# Designing a minibinder for dUTP diphosphatase from Bacillota

Target sequence: MRKFEKISFDQFKKDIIDDEMVYNNLEIPKRSTKNSAGYDFRSPISLTVKPGECVKIPTGIKVEMNSDEVLMLYVRSSMGFKYNVRMCNQTGIIDSDYYNNSTNEGHIFIKIQNEGNEEFIVSEGDKICQGIFINFLTVDLEEEIENERVSGIGSTN

Starting binder: QHVRFEYDGLTVYRQPADPDTGDRMWTFRDNGRANAVIAPPEDTLRSVMAIYYEQARARARARDRR

Modelled complex:
């Protein structure tokens, strides 16, 4: 199964805002055109990112995918070209076992830095990043990996 | 857990501190839109809302210049 879902409203309240209308208005990521690879994530909230500031932005979204797939997150080209906005870790890597983890339900966040000289304004519903699904390969003769993900971002090792 | 406040007719939620930075996200609906201010741990409800109103005024001025 490969699909985007909203996180539960209970998780949405904890991480974002206790407001059903905001939750109901949040859109599931979609491709911009039928020939695009990227799925556009939207911000559930409005905020301003000052020059030099790093902010973690919630998406309100979780993703289910097969164990041989990864979701790679990138800033939109307009954010980089027009505003010098970068994703702090260059790209986001979302593993398939992040989905429904016990800490945050698999809630996807992005962290961006404004390297420009003007305020970067995000309005509720604006596209803030794009995700691309990729099949990945592993090394041959790999030893058994017994560690399992038990919590959210950065929980392995 | 978030904490609920009432300010100037708005219901404002303070989210838990970020474990890496200590910053908090403050969220509220105003004029039909969900808004957030991210602020360091020393900021108060009043200082956070002052930041928000200043940003809102700046956005209004920018729209008028287009």
């Amino acid at each position: 199964m490969r699909k985007f879902e909203k996180i539960s409203f209970d998780q949405f309240k904890k991480d974002i805002i206790d407001d059903e209308m905001v939750y109901n208005n949040l859109e599931i990521p979609k491709r911009s055109t039928k020939n695009s690879a990227g799925y556009d994530f939207r911000s559930p909230i409005s905020l301003t990112v000052k020059p030099g500031e790093c902010v973690k932005i919630p998406t309100g979204i979780k993703v289910e995918m097969n164990s041989d797939e990864v979701l790679m997150l990138y800033v939109r080209s307009s954010m980089g070209f027009k505003y010098n906005v970068r994703m702090c870790n260059q790209t986001g890597i979302i593993d398939s076992d992040y989905y429904n983890n016990s800490t945050n339900e698999g809630h996807i966040f992005i962290k961006i830095q404004n390297e420009g000289n003007e305020e970067f304004i995000v309005s509720e519903g604006d596209k803030i990043c794009q995700g691309i699904f990729i099949n990945f390969l592993t090394v041959d003769l790999e030893e058994e990996i017994e560690n399992e993900r038990v919590s959210g971002i950065g929980s392995t090792n | 857990q978030h904490v609920r406040f009432e300010y100037d007719g708005l219901t404002v939620y303070r989210q838990p501190a970020d474990p890496d930075t200590g910053d908090r996200m403050w969220t509220f609906r105003d004029n039909g839109r969900a808004n957030a201010v991210i602020a360091p741990p020393e900021d108060t409800l009043r200082s956070v809302m002052a930041i928000y109103y200043e940003q809102a005024r700046a956005r209004a001025r920018a729209r008028d210049r287009r």

All structures and outcomes here are computed predictions rather than experimental measurements.

## 1. Mutant Y13F/M25I

The starting binder is our first template, the running best against which mutants are compared. How does it respond to Y13F/M25I, in its second and third strands?

Result: The pair is predicted to diminish binding. F13 rests against target I17 and D18 as tyrosine did, but I25 only grazes target I45 and P58, where methionine was well seated. The shorter, branched side chain may lack reach, though the lost tyrosine hydroxyl could also matter.

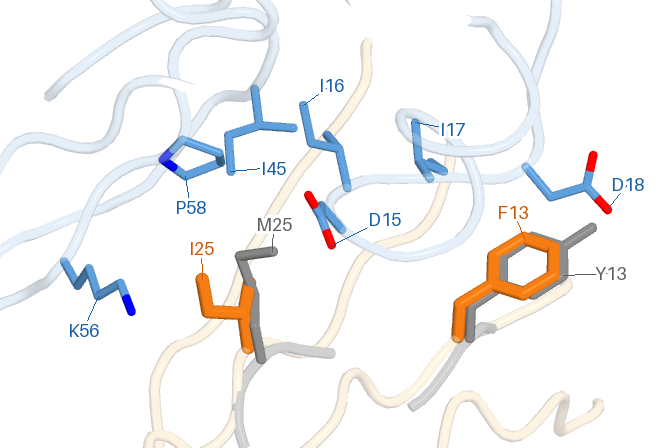
Y13F/M25I near target I17, D18, I45 and P58, with old side chains gray, new ones orange and target residues blue. Only one of the repeated predictions is pictured each time, with dashes for its possible hydrogen bonds; the text follows the consensus of the predictions, so the two can differ.

## 2. Mutant R29E/Q55Y

What follows from R29E in the binder's third strand, together with Q55Y in its helix?

Result: This mutant ranks worse. R29 formed a salt bridge with target D19 and lay against M21, whereas E29 brings a negative charge close to that aspartate. Y55 keeps the contact with target T48 and adds K50. Repulsion is a plausible cause, but neither replacement is tested alone.

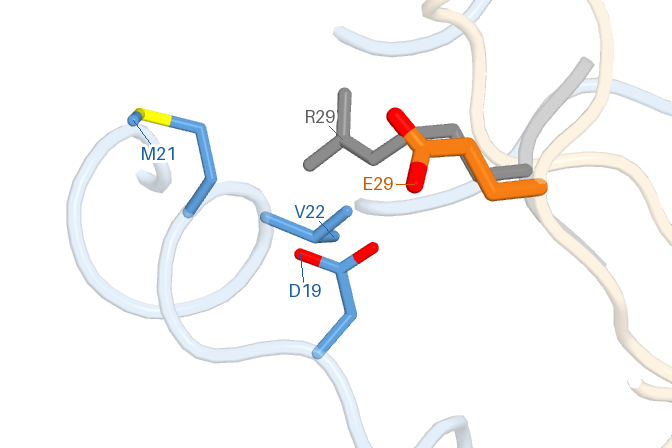
R29E beside target D19, M21 and V22.

## 3. Mutant R59Q

Does it matter whether the binder's helix carries arginine or glutamine at position 59?

Result: R59Q is predicted to boost binding, and becomes the template. Both residues hydrogen-bond to target T48 and touch I121, while binder M25 gains a contact with target I16. Perhaps a neutral polar group suits this partly greasy spot better than a charged one.

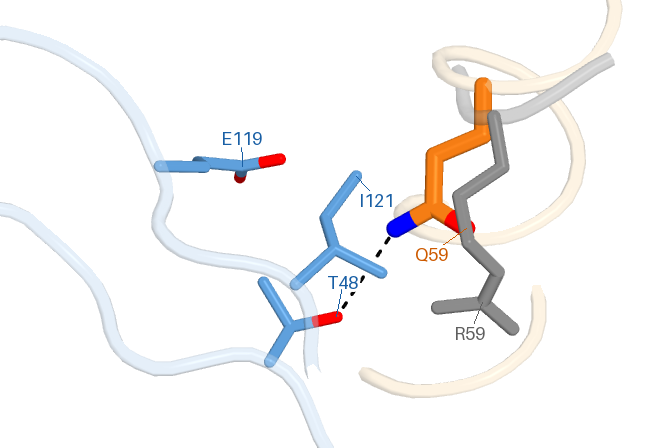
R59Q with target T48, E119 and I121.

## 4. Mutant Q15M

What does Q15M do in the loop after the binder's second strand?

Result: The mutant ranks better and is carried forward. Glutamine touched target D15 and hydrogen-bonded to the backbone of I16. Methionine gives up that bond but nestles against both residues, and binder H2 gains contact with target D18. Nonpolar packing against the isoleucine seems to outweigh the lost bond.

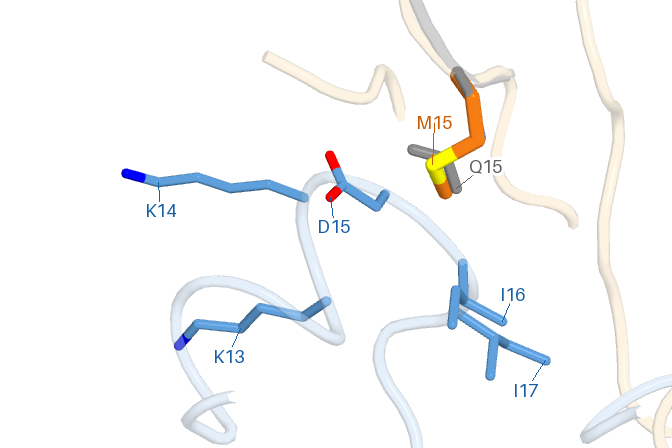
Q15M alongside target D15 and I16.

## 5. Mutant Y13S/A34Y

How does the binder fare with Y13S in its second strand and A34Y in its fourth?

Result: It ranks far worse, and no reliable bound arrangement emerges. In the template, Y13 covers target I17 and D18 and bonds to the latter's backbone. Binder A34 sits against target V22 and I45, its backbone bonding to S46 and E124. Serine may leave a gap, tyrosine may crowd the paired strands, or both.

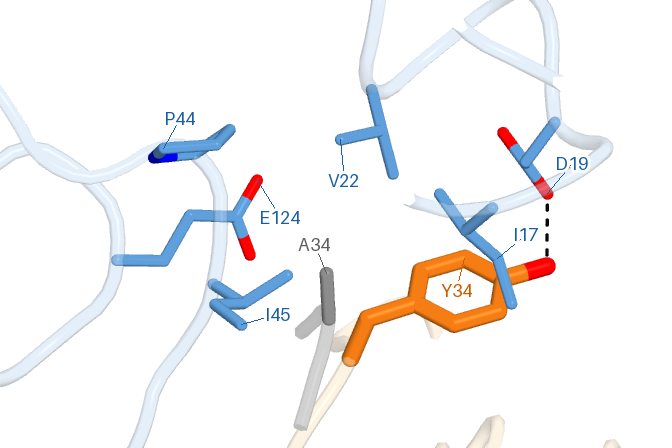
A34Y among target V22, P44, I45 and E124.

## 6. Mutant M15P

What happens when proline takes binder loop position 15?

Result: M15P is predicted to diminish binding. Methionine's contacts with target D15 and I16 vanish, and proline makes no lasting ones. Binder Y13 also loses its backbone bond to target D18, and a new salt bridge from binder D20 to target K56 does not compensate. Proline is probably too short to stand in for methionine.

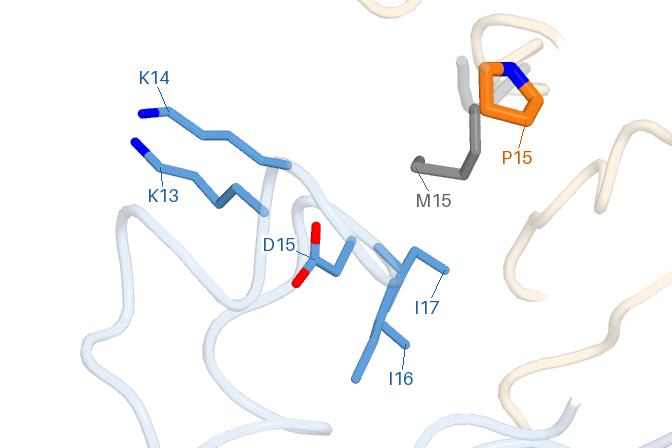
M15P near target D15, I16 and I17.

## 7. Mutant M25T/T27N

What is the effect of M25T/T27N, both in the binder's third strand?

Result: The ranking is far worse, with no trustworthy model of the complex. M25 had contacted target I16, I45 and P58, while T27 lay against target I16 and I17 and bonded to the I16 backbone. More polar side chains probably suit this hydrophobic patch poorly, although their separate effects are unknown.

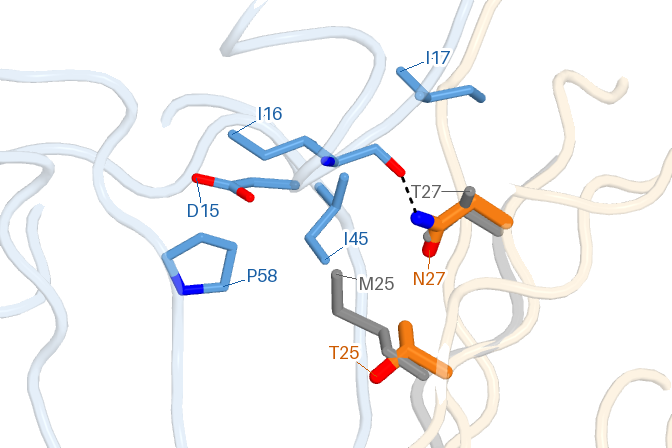
M25T/T27N facing target I16, I17, I45 and P58.

## 8. Mutant A62R

What comes of A62R, toward the end of the binder's helix?

Result: Predicted binding is about the same, so the template stays. Alanine had no steady partner, and arginine forms a salt bridge with target E119. At the interface's edge, competition from water may leave such a pair worth little.

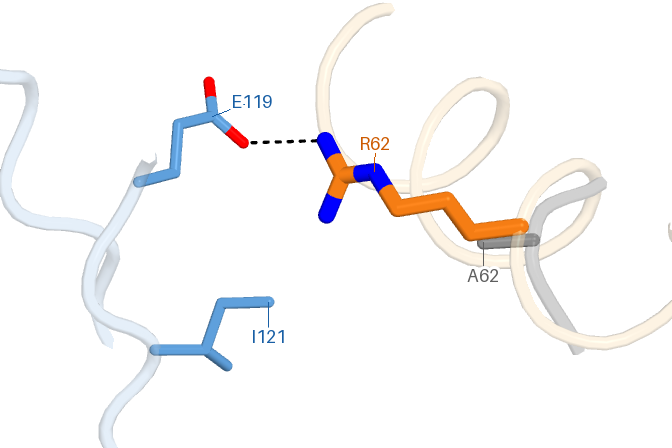
A62R near target E119 and I121.

## 9. Mutant Q59H

How does histidine compare with glutamine at binder helix position 59?

Result: Q59H ranks about level with the template and is not kept. Histidine touches target T48 and I121, trading glutamine's hydrogen bond to T48 for one to E119. This fits the idea that the site accepts polar, largely uncharged side chains.

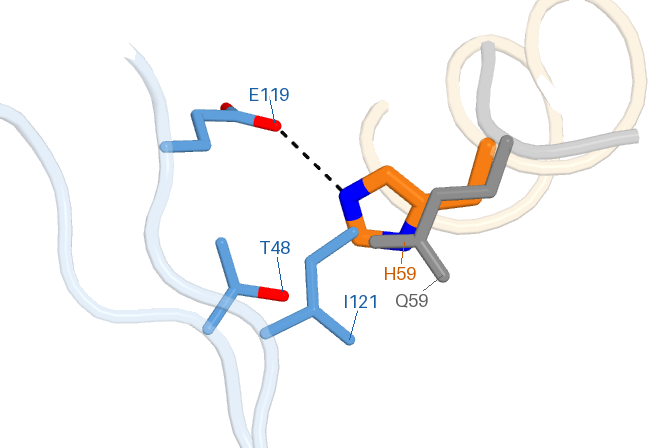
Q59H with target T48, E119 and I121.

## 10. Mutant M15A

What if the binder's loop has alanine at position 15?

Result: M15A is predicted to diminish binding greatly. Alanine holds neither target D15 nor I16. Binder H2 exchanges its contact with target D18 for K14 and D15, and binder Y13 loses its backbone bond. As with proline, a short side chain appears unable to anchor this region.

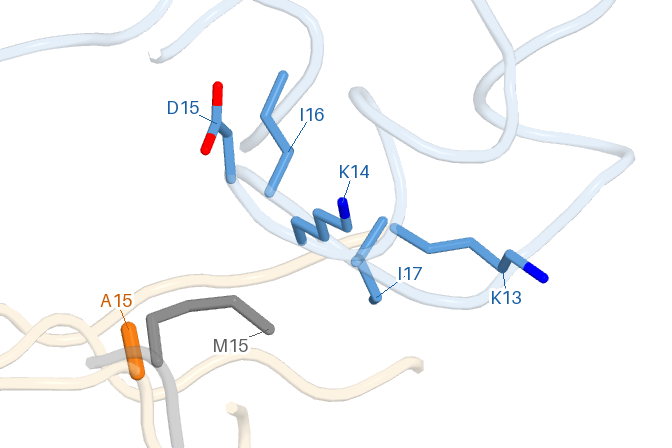
M15A beside target K14, D15 and I16.

## 11. Mutant D18G/R33Y

How do D18G, in a binder loop, and R33Y, in the fourth strand, affect the design?

Result: Together they rank worse. Glycine removes the salt bridge from binder D18 to target K56. Binder R33 only brushed target E124, and tyrosine is similarly distant from S46 and E124. The lost bridge may be responsible, despite a new one between binder R66 and target D126, but the replacements are not separated.

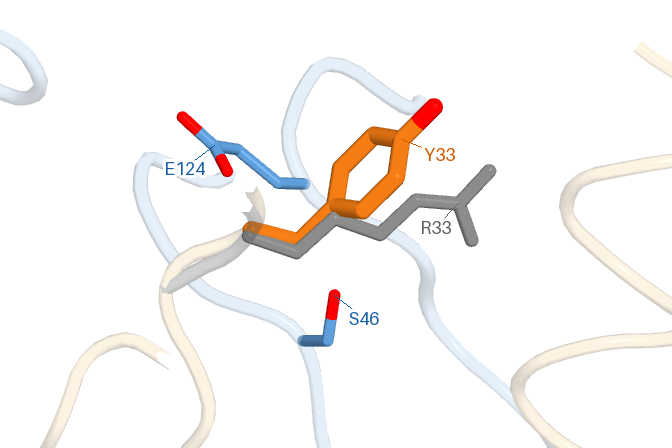
R33Y near target S46 and E124.

## 12. Mutant A36V

What does A36V change in the binder's fourth strand?

Result: This mutant ranks far worse. Valine retains alanine's contact with target I45 and its backbone bond to S46. Farther away, binder H2 lets go of target K13 and D18, and binder M25 loses target I16. The extra bulk may tilt the binder, though the local contacts do not explain so large a drop.

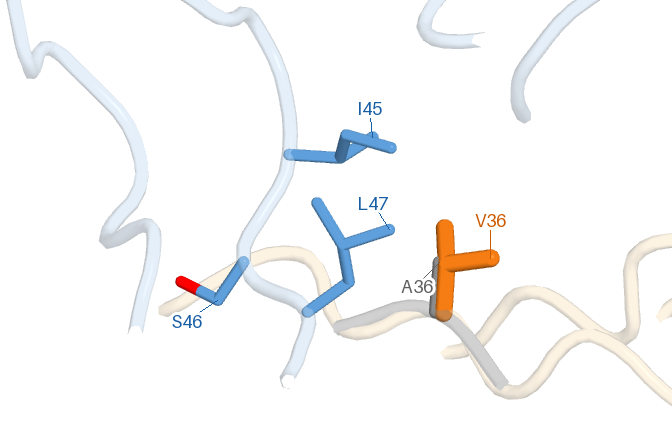
A36V against target I45, S46 and L47.

## 13. Mutant T27F

How does T27F play out in the binder's third strand?

Result: Predicted binding is greatly diminished. Phenylalanine keeps threonine's contacts with target I16 and I17 and adds I45, but cannot hydrogen-bond to the I16 backbone. Binder H2 and M25 also lose contacts. Even among isoleucines, this position seems to need a compact side chain with a well-placed hydroxyl.

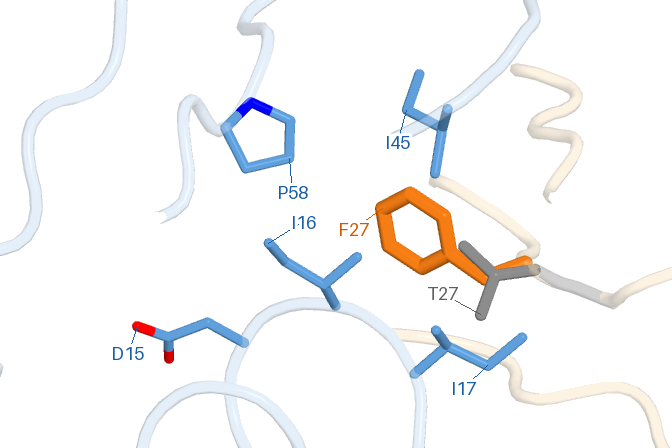
T27F among target I16, I17 and I45.

## 14. Mutant N35Q

What is the effect of lengthening an amide in the binder's fourth strand with N35Q?

Result: The ranking is essentially unchanged, and the template stands. Either side chain only skims target S46. Neighbors along a strand point in opposite directions, so position 35 probably faces away from the surface that binder A34 and A36 meet.

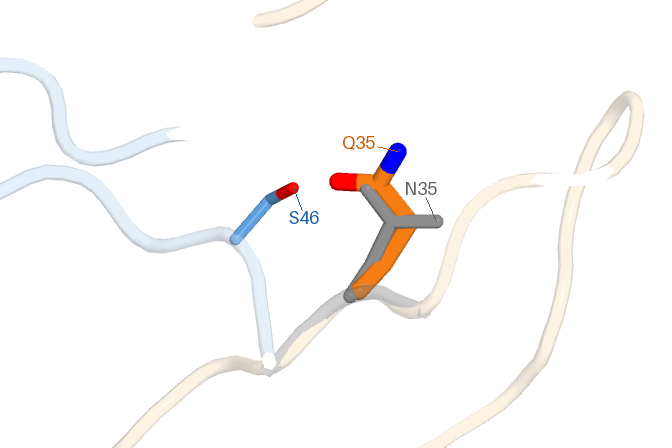
N35Q next to target S46.

## 15. Mutant Q1G

What happens with Q1G, at the binder's N-terminus?

Result: Predicted binding hardly moves, and the replacement is dropped. Glutamine made only glancing contact with target K14, and glycine makes no steady contact, so there was apparently little to lose.

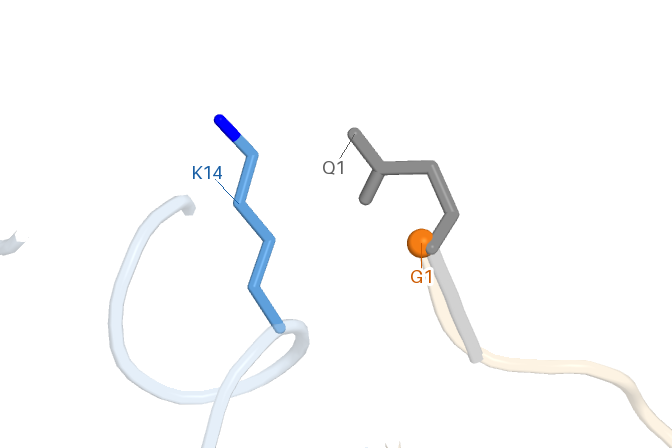
Q1G near target K14.

## 16. Mutant H2Y/N35Q

How does H2Y, in the binder's first strand, perform alongside N35Q?

Result: The pair is predicted to boost binding, and both replacements enter the template. Histidine bonded to the backbone of target K13 and touched target D18. Tyrosine lies against both and hydrogen-bonds to that aspartate. Q35 still only skims target S46, and binder Q55 loses target T48. Since N35Q alone made no clear difference, tyrosine's larger ring and hydroxyl probably supply the gain.

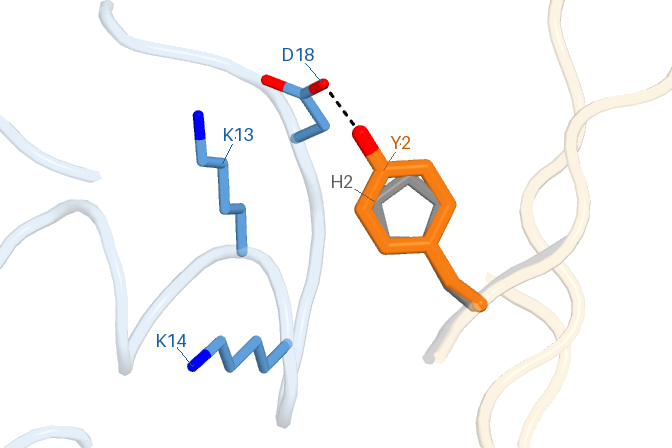
H2Y with target K13, K14 and D18.

## 17. Mutant F28A

What follows when F28A removes a ring from the binder's third strand?

Result: The mutant ranks far worse. Phenylalanine scarcely reached target I17, and alanine has no stable contact, yet the binder shifts position. Its R29 loses target M21, its A34 loses target I45, and its Q59 no longer bonds to target T48. F28 probably supports the binder's own core, holding the interface in shape.

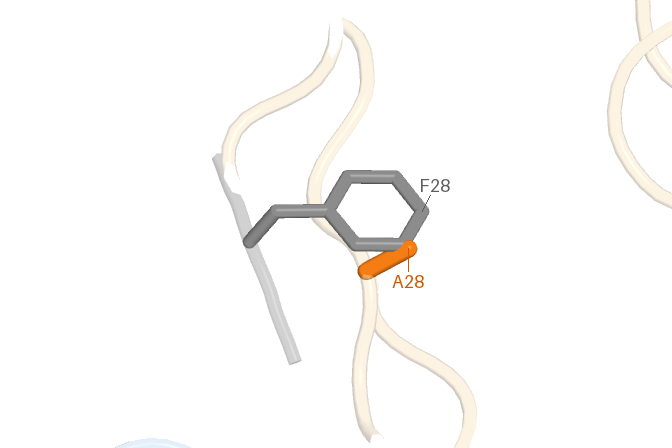
F28A, with the old binder overlaid on the new pose and no target residue close enough to draw.

## 18. Mutant A62R

How does the helix replacement A62R behave now that the template includes H2Y/N35Q?

Result: It ranks about the same and is not adopted. Arginine again bridges to target E119 where alanine had no partner, suggesting that this peripheral pairing adds little in either background.

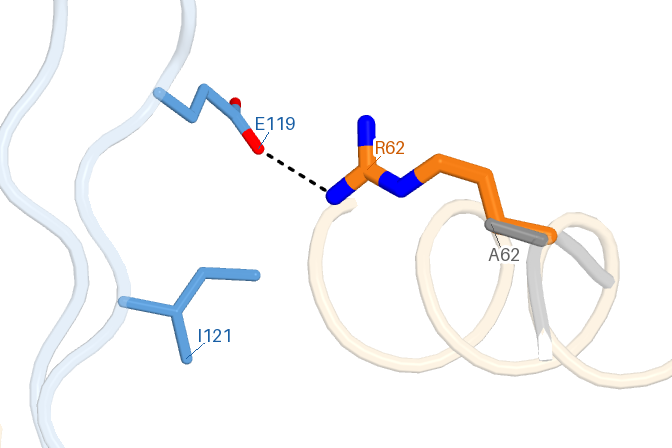
A62R beside target E119 and I121.

## 19. Mutant L45D/Q59E

What do two acidic replacements in the binder's helix, L45D/Q59E, bring?

Result: They are predicted to diminish binding. E59 loses glutamine's hydrogen bond to target T48 and only grazes I121, possibly repelled by nearby E119. Binder position 45 has no steady target contact in either form, but aspartate could unsettle the helix, so either replacement may contribute.

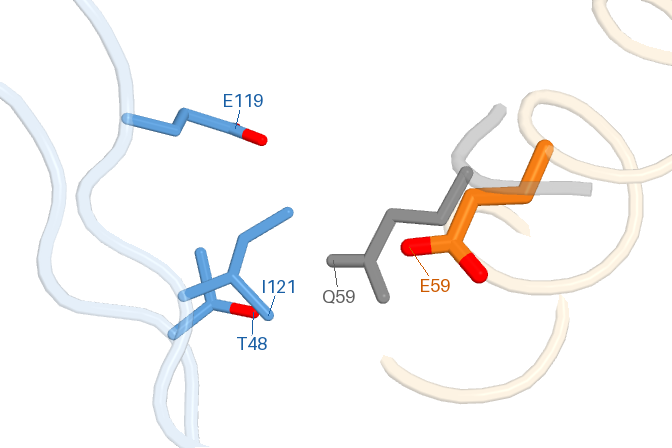
Q59E near target T48, E119 and I121.

## The final design

The best design is mutant 16, which carries H2Y/Q15M/N35Q/R59Q. It ranks far better than the starting binder, and its interface is predicted with confidence.

Final binder: QYVRFEYDGLTVYRMPADPDTGDRMWTFRDNGRAQAVIAPPEDTLRSVMAIYYEQARAQARARDRR

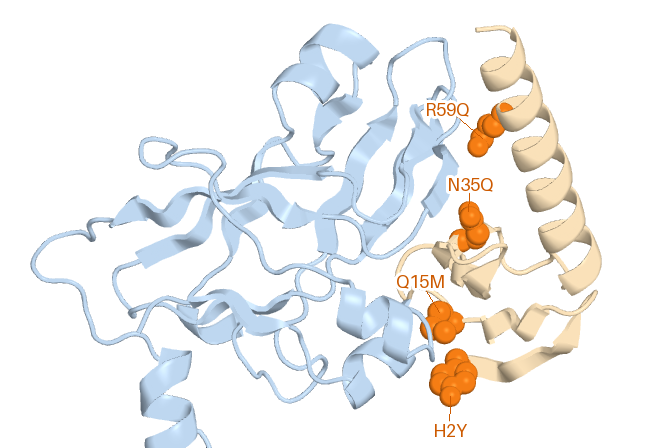
The final complex, with the target pale blue, the binder pale orange and side chains that differ from the start as orange spheres.

## What this target wants

The predictions favor a binder sheet that covers target I16, I17, I45 and P58 and pairs its backbone with target S46. On the binder, that means methionine's nonpolar reach at 15 and probably 25, threonine's compact hydrogen-bonding side chain at 27, and alanine at 36 and probably 34. Binder I38 adds contact with target V55, while F28 appears to brace the fold.

Around this center, the models favor binder tyrosines at 2 and 13 beside target D18, and glutamine or histidine at binder position 59 beside target T48 and I121. Salt bridges from binder R29 to target D19 and binder D18 to target K56 look worth keeping, though neither was tested alone.

The predictions argue against short side chains at binder positions 15 and 28, extra bulk at 27 and 36, and probably acids facing target D19 or E119. The replacements tried at binder positions 1, 35 and 62 make little predicted difference.